Interviewer: An isoleucine on one strand of our target, a DUF971 family protein from Candidatus Kryptonia, sits in the midst of a nanobody's loops.
The target sequence is: MLCPTKIERVNDKLKFTWNDGYESVLSLKFLRDNCPCAVCSAERDESSLIKLPVSGQYEIKEINLVGNYGIQITWGDGHNTGIYDFEYLRNLKEE
The starting nanobody is: QVQLVESGGGLVQAGDSLRLSCAASGRTFNILTMGWFRQAPGKERERVASITLLPNSTDYADSVKGRFTISRDNAKRTLYLQMNTLKPEDTAVYYCAAYEIFSSDYWGQGTQVTVSS
How do they meet?

Designer: That is the target's Ile7, counting sequentially along each chain instead of using antibody numbering. The binder's Tyr99 and Phe102 hydrogen-bond to its backbone, while Leu32, Ile101 and Phe102 pack against it. Every structure and binding effect here is a computed estimate that experiments would have to confirm.

Interviewer: What happens to affinity when Y99W is introduced into CDR3?

Designer: Predicted affinity falls. Tyr99 lies against the target's Lys6 and bonds to the Ile7 backbone, whereas tryptophan keeps no stable contact. The pose shifts, and a new salt bridge from the binder's Arg27 to the target's Glu62 doesn't compensate. Tyrosine's hydroxyl and shape probably suit this spot.

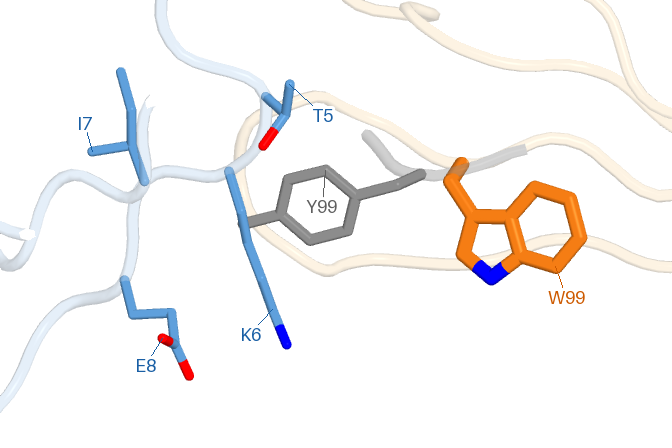
Y99W beside the target's Lys6 and Ile7, with the old side chain gray, the new one orange and target residues blue. Throughout, dashed lines are the polar contacts of just the one model drawn; the text follows the consensus of the predictions, so the two can differ.

Interviewer: Is binding better after T52I, in CDR2, or not?

Designer: Not. It's predicted to be worse. Thr52 rests on the target's Cys3 and Thr5, but isoleucine keeps only Thr5, and contacts elsewhere rearrange. Threonine may simply fit this space more closely.

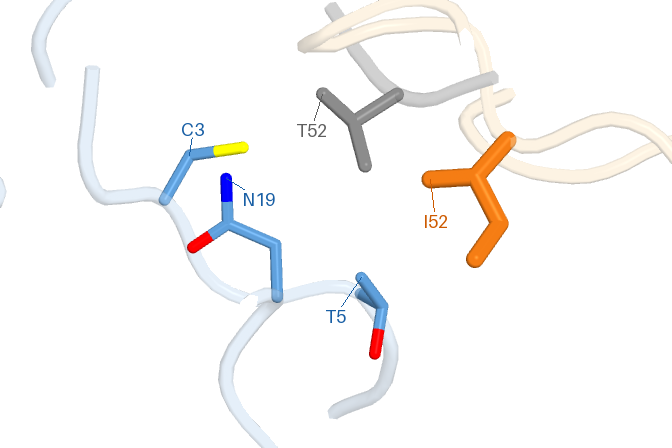
T52I with the target's Cys3, Thr5 and Asn19.

Interviewer: Would Y99K tighten or loosen the grip?

Designer: Loosen it greatly, by prediction. No reliable binding arrangement emerges. Lysine gives up the tyrosine ring and hydroxyl, and would bring a positive charge near the target's Lys6, which may add to the cost.

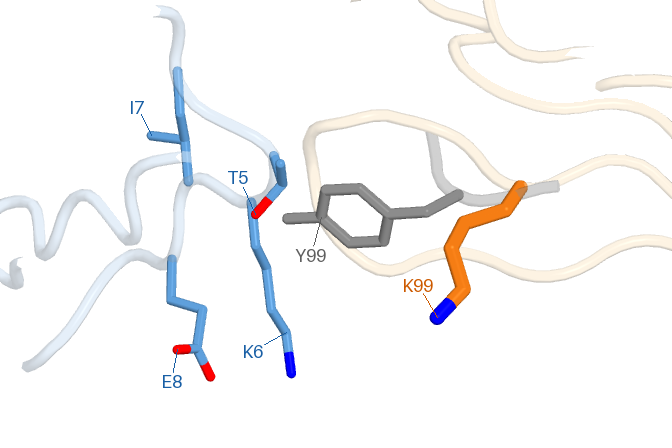
Y99K with target residues Thr5 through Glu8.

Interviewer: Is the L53N candidate a stronger binder?

Designer: No, it's modelled as weaker. Leu53, in CDR2, covers the target's Leu65, Asn68 and Phe86, while asparagine reaches only Asn68. A polar amide is probably a poor neighbor for this largely hydrophobic patch.

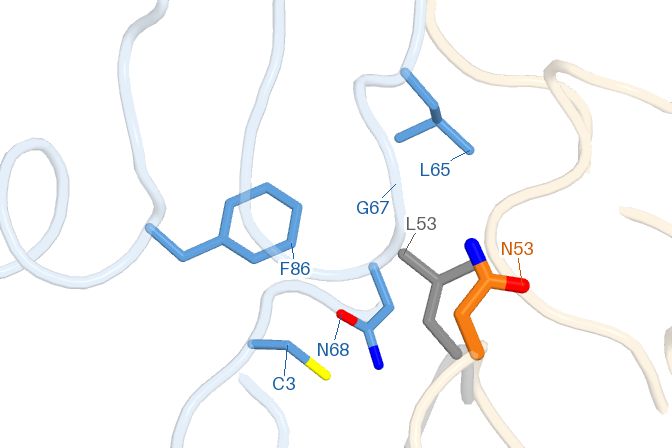
L53N near the target's Leu65, Asn68 and Phe86.

Interviewer: If we swap in L53T and Y99L, does the binder hold on any differently?

Designer: Yes, it's expected to lose much of its hold, with no trustworthy pose. Threonine brings a hydroxyl to the hydrophobic patch, and leucine's side chain can't make Tyr99's hydrogen bond. Either substitution could be responsible.

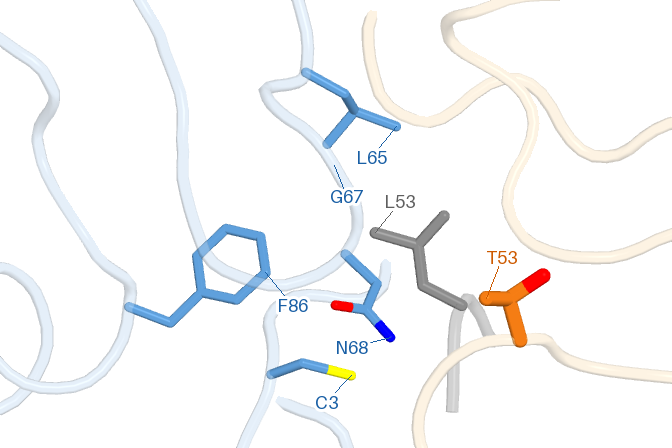
L53T near the target's Leu65, Asn68 and Phe86.

Interviewer: What does N30H, in CDR1, do to affinity?

Designer: Computed affinity drops. Asn30 hydrogen-bonds to the target's Asn64 and to the backbone of Ile63 and Leu65. Histidine still bonds to and packs against Asn64 but loses the backbone bonds. An amide both donates and accepts, and its geometry seems to match this strand better than a ring's.

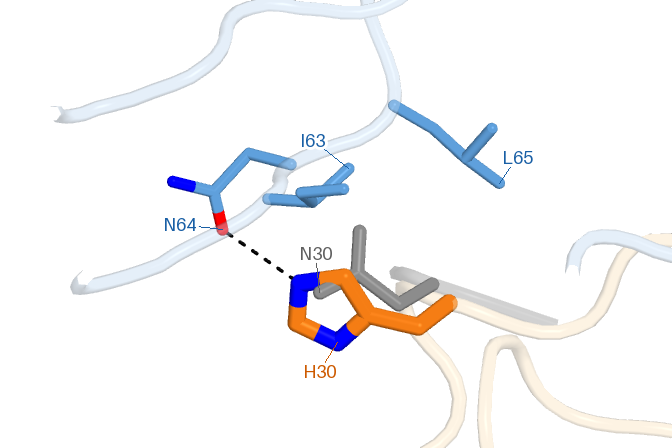
N30H against the target's Ile63, Asn64 and Leu65.

Interviewer: Is binding better with L32W and I101M together?

Designer: It's predicted to be far worse, and the binder can't be placed with confidence. In the parent sequence, Leu32 lies along the target from Pro4 to Ile7, and Ile101 meets Ile7, Ile63 and Leu65. Tryptophan's bulk or methionine's flexibility might disrupt that packing, but I can't separate them.

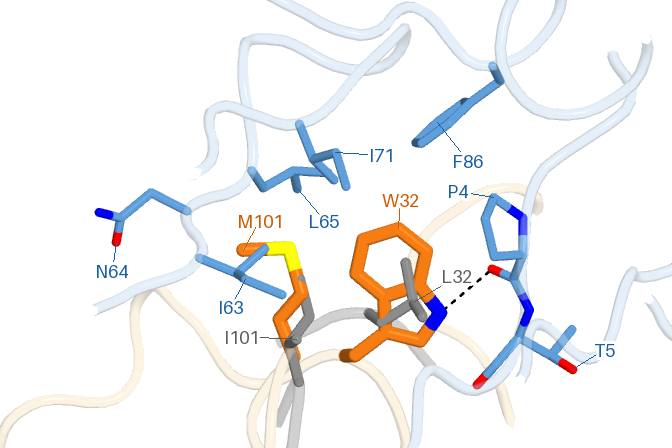
L32W and I101M among the target's Pro4, Thr5, Ile63 and Leu65.

Interviewer: Would L32T tighten the grip or loosen it?

Designer: Neither, the prediction suggests, so the parent sequence stays. Threonine gives up leucine's packing and only grazes the target's Leu65. The pose moves, losing the bond from the binder's Thr33 to the Thr5 backbone but gaining the Arg27 salt bridge to Glu62. Such gains may offset the losses.

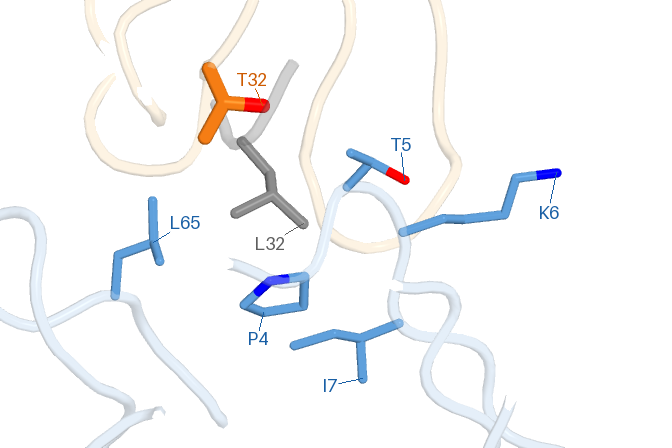
L32T with the target's Pro4 through Ile7 and Leu65.

Interviewer: Is a candidate carrying L32Y and T33F a stronger binder?

Designer: No, it's computed to be much weaker, without a credible pose. Phenylalanine lacks the hydroxyl Thr33 offers the target's Thr5 backbone, and adjacent aromatic rings could crowd CDR1. Neither can be blamed individually.

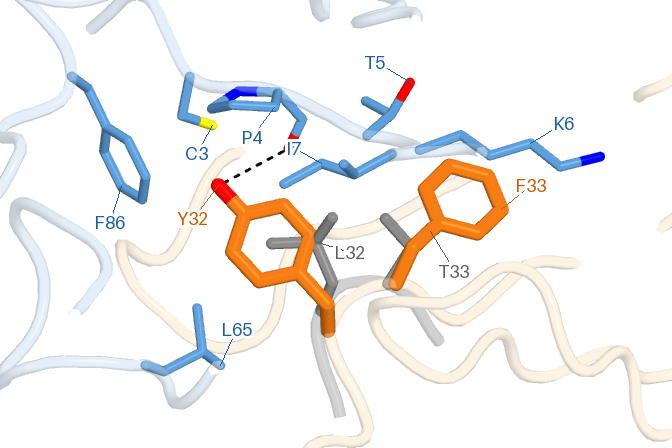
L32Y and T33F near the target's Cys3 through Ile7.

Interviewer: With T52P swapped in, does the hold change?

Designer: Yes, the modelled hold weakens. Proline merely brushes the target's Cys3 and Thr5, where threonine sits snugly. As with isoleucine, the fit seems poorer, and proline also constrains the backbone.

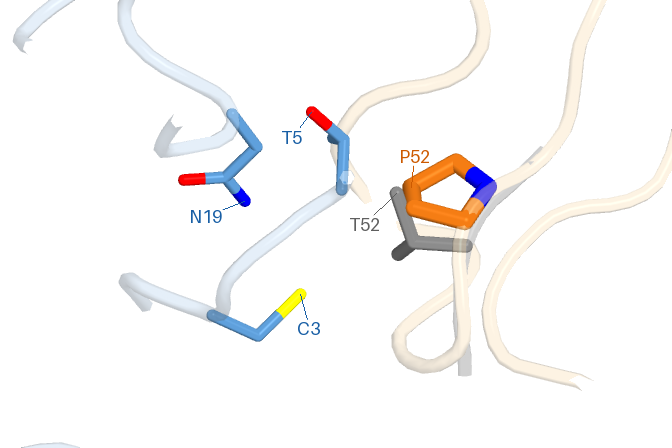
T52P with the target's Cys3, Thr5 and Asn19.

Interviewer: What happens to affinity with S57E and I101L?

Designer: Predicted affinity falls sharply, and no dependable complex forms. Ser57 in CDR2 hydrogen-bonds to the target's Asn19, and glutamate is longer and charged. Leucine moves the branch point of Ile101 within its hydrophobic contact. The cause could be either or both.

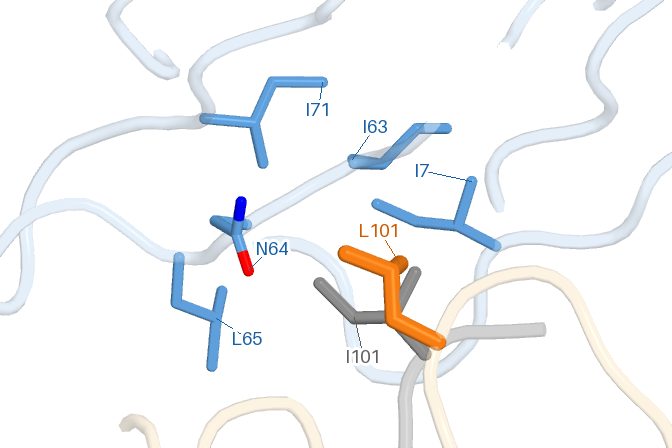
I101L near the target's Ile7, Ile63 and Leu65.

Interviewer: Is binding better after L53M and L54Q, or not?

Designer: Not. It's expected to be much worse. Met53 makes no lasting contact, and Gln54 meets the target's Asn68 instead of Met1 and Cys3, where Leu54 packs. Ser57 also loses its bond to Asn19. CDR2 appears to lose its hydrophobic footing, though each substitution's share is unknown.

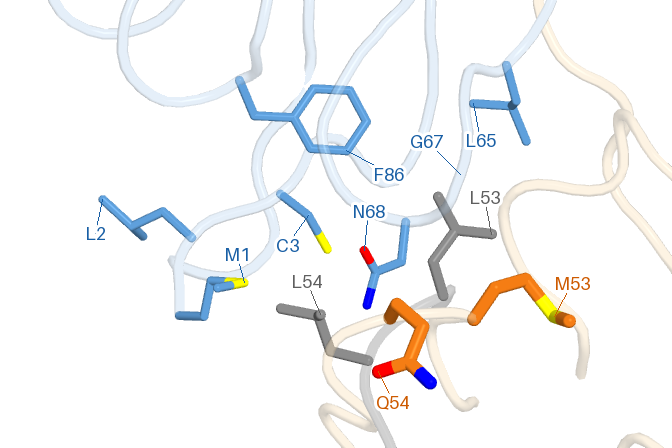
L53M and L54Q with the target's Met1, Cys3, Leu65, Asn68 and Phe86.

Interviewer: Would F102L, in CDR3, tighten or loosen the grip?

Designer: Tighten it greatly, by prediction, and this becomes the parent sequence. Leucine keeps the backbone-to-backbone bond with the target's Ile7 and packs on Ile7, Glu8, Arg9 and Ile63, giving up Leu14 and Ile60. The binder's Leu54 gains Asn68, and Ile101 gains Asn64. Perhaps the smaller side chain lets the loops settle better, though contacts alone don't explain so large a gain.

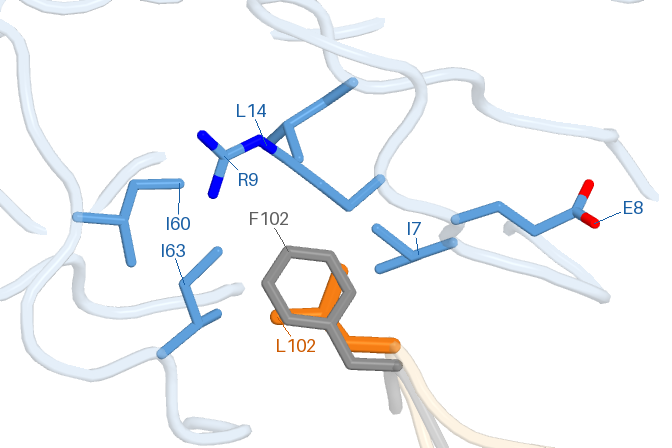
F102L among the target's Ile7, Glu8, Arg9, Leu14, Ile60 and Ile63.

Interviewer: On that background, is the L53I candidate a stronger binder?

Designer: No, it's modelled to bind about as well, and Leu53 stays. Isoleucine covers the same target residues, Leu65, Asn68 and Phe86, so the patch seems to accept either branched hydrophobic shape.

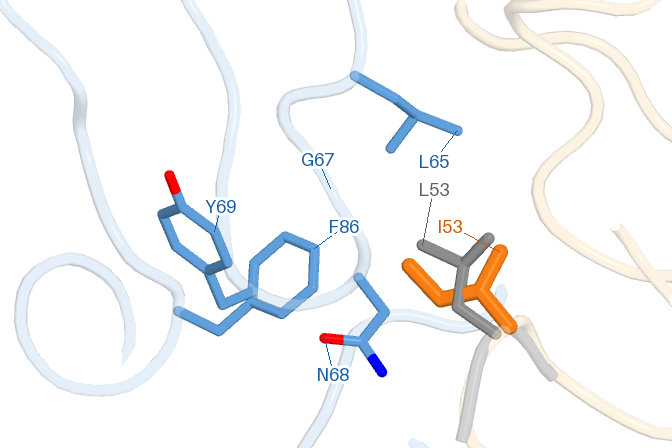
L53I near the target's Leu65, Asn68 and Phe86.

Interviewer: If we swap in L53V and D105W, does it hold on any differently?

Designer: Yes, it's predicted to hold on better, and both join the parent sequence. Valine stays nonpolar but touches only the target's Asn68, so reaching Leu65 and Phe86 appears dispensable. In CDR3, Asp105 has no stable contact, and tryptophan just skims the target's Lys6. These contacts don't explain the gain, and neither substitution can take sole credit.

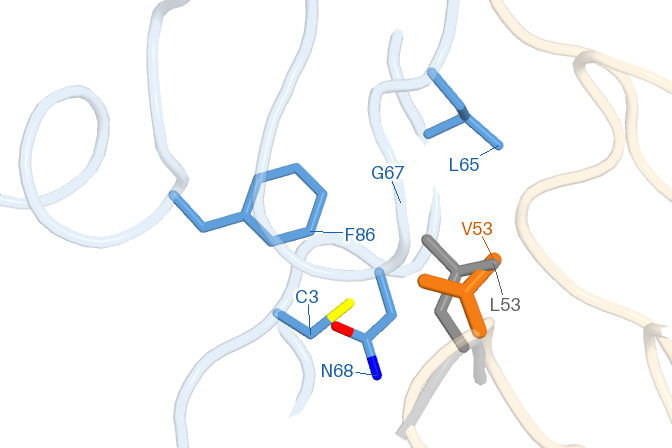
L53V near the target's Leu65, Asn68 and Phe86.

Interviewer: What happens to affinity when P55T is introduced into CDR2?

Designer: Computed affinity falls steeply. Pro55 has no persistent target contact, and threonine lightly touches Met1, Cys3 and Asn19. The neighbors rearrange, however: Thr52 loses Cys3, Val53 loses Asn68, and Leu54 gains Leu65 and Phe86. Proline probably holds the loop in shape.

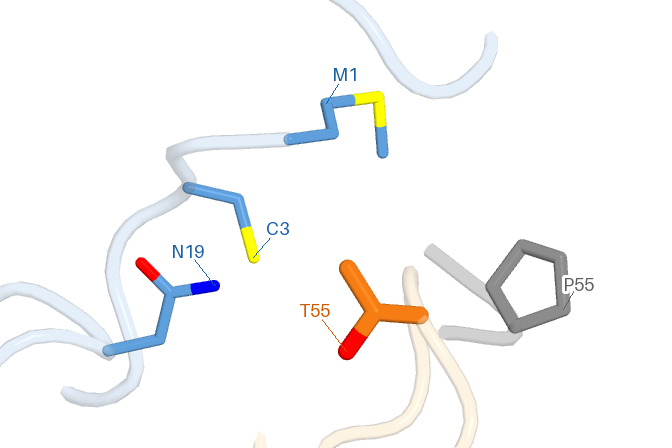
P55T with the target's Met1, Cys3 and Asn19.

Interviewer: Which design is best overall?

Designer: The one with L53V, F102L and D105W. It has a confidently modelled interface and is predicted to bind far better than the start.
Its sequence is: QVQLVESGGGLVQAGDSLRLSCAASGRTFNILTMGWFRQAPGKERERVASITVLPNSTDYADSVKGRFTISRDNAKRTLYLQMNTLKPEDTAVYYCAAYEILSSWYWGQGTQVTVSS

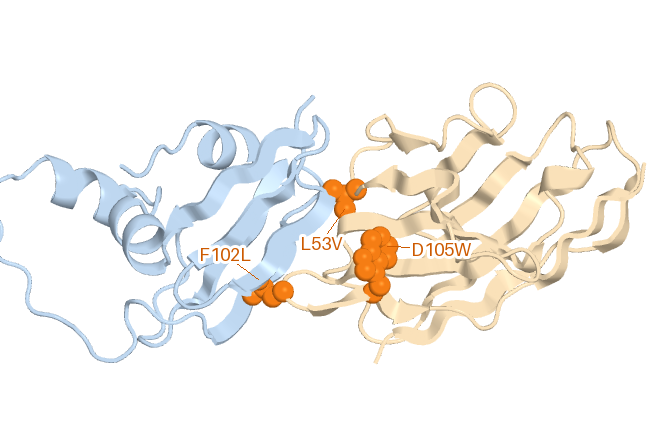
The final complex, with the target pale blue, the binder pale orange and side chains that differ from the start as orange spheres.

Interviewer: What does this target want from a binder?

Designer: The predictions favor hydrogen bonds to its backbone, surrounded by medium-sized hydrophobic side chains. Around the target's Ile7, that means tyrosine at binder position 99, isoleucine at 101 and leucine rather than phenylalanine at 102. Asn30 secures the strand from Ile63 to Leu65, while Thr33 bonds to the Thr5 backbone and Ser57 to Asn19. In CDR2 they favor threonine at 52, a branched nonpolar residue at 53, leucine at 54 and proline at 55. Tryptophan at 105 is supported only alongside Val53.

They argue against replacing Tyr99, Asn30 or Thr52, putting a polar group at 53, or removing Pro55. Position 32 tolerates threonine, but aromatics there fare badly, as do changes at 33, 54, 57 and 101, although those all come in pairs and their individual costs remain uncertain.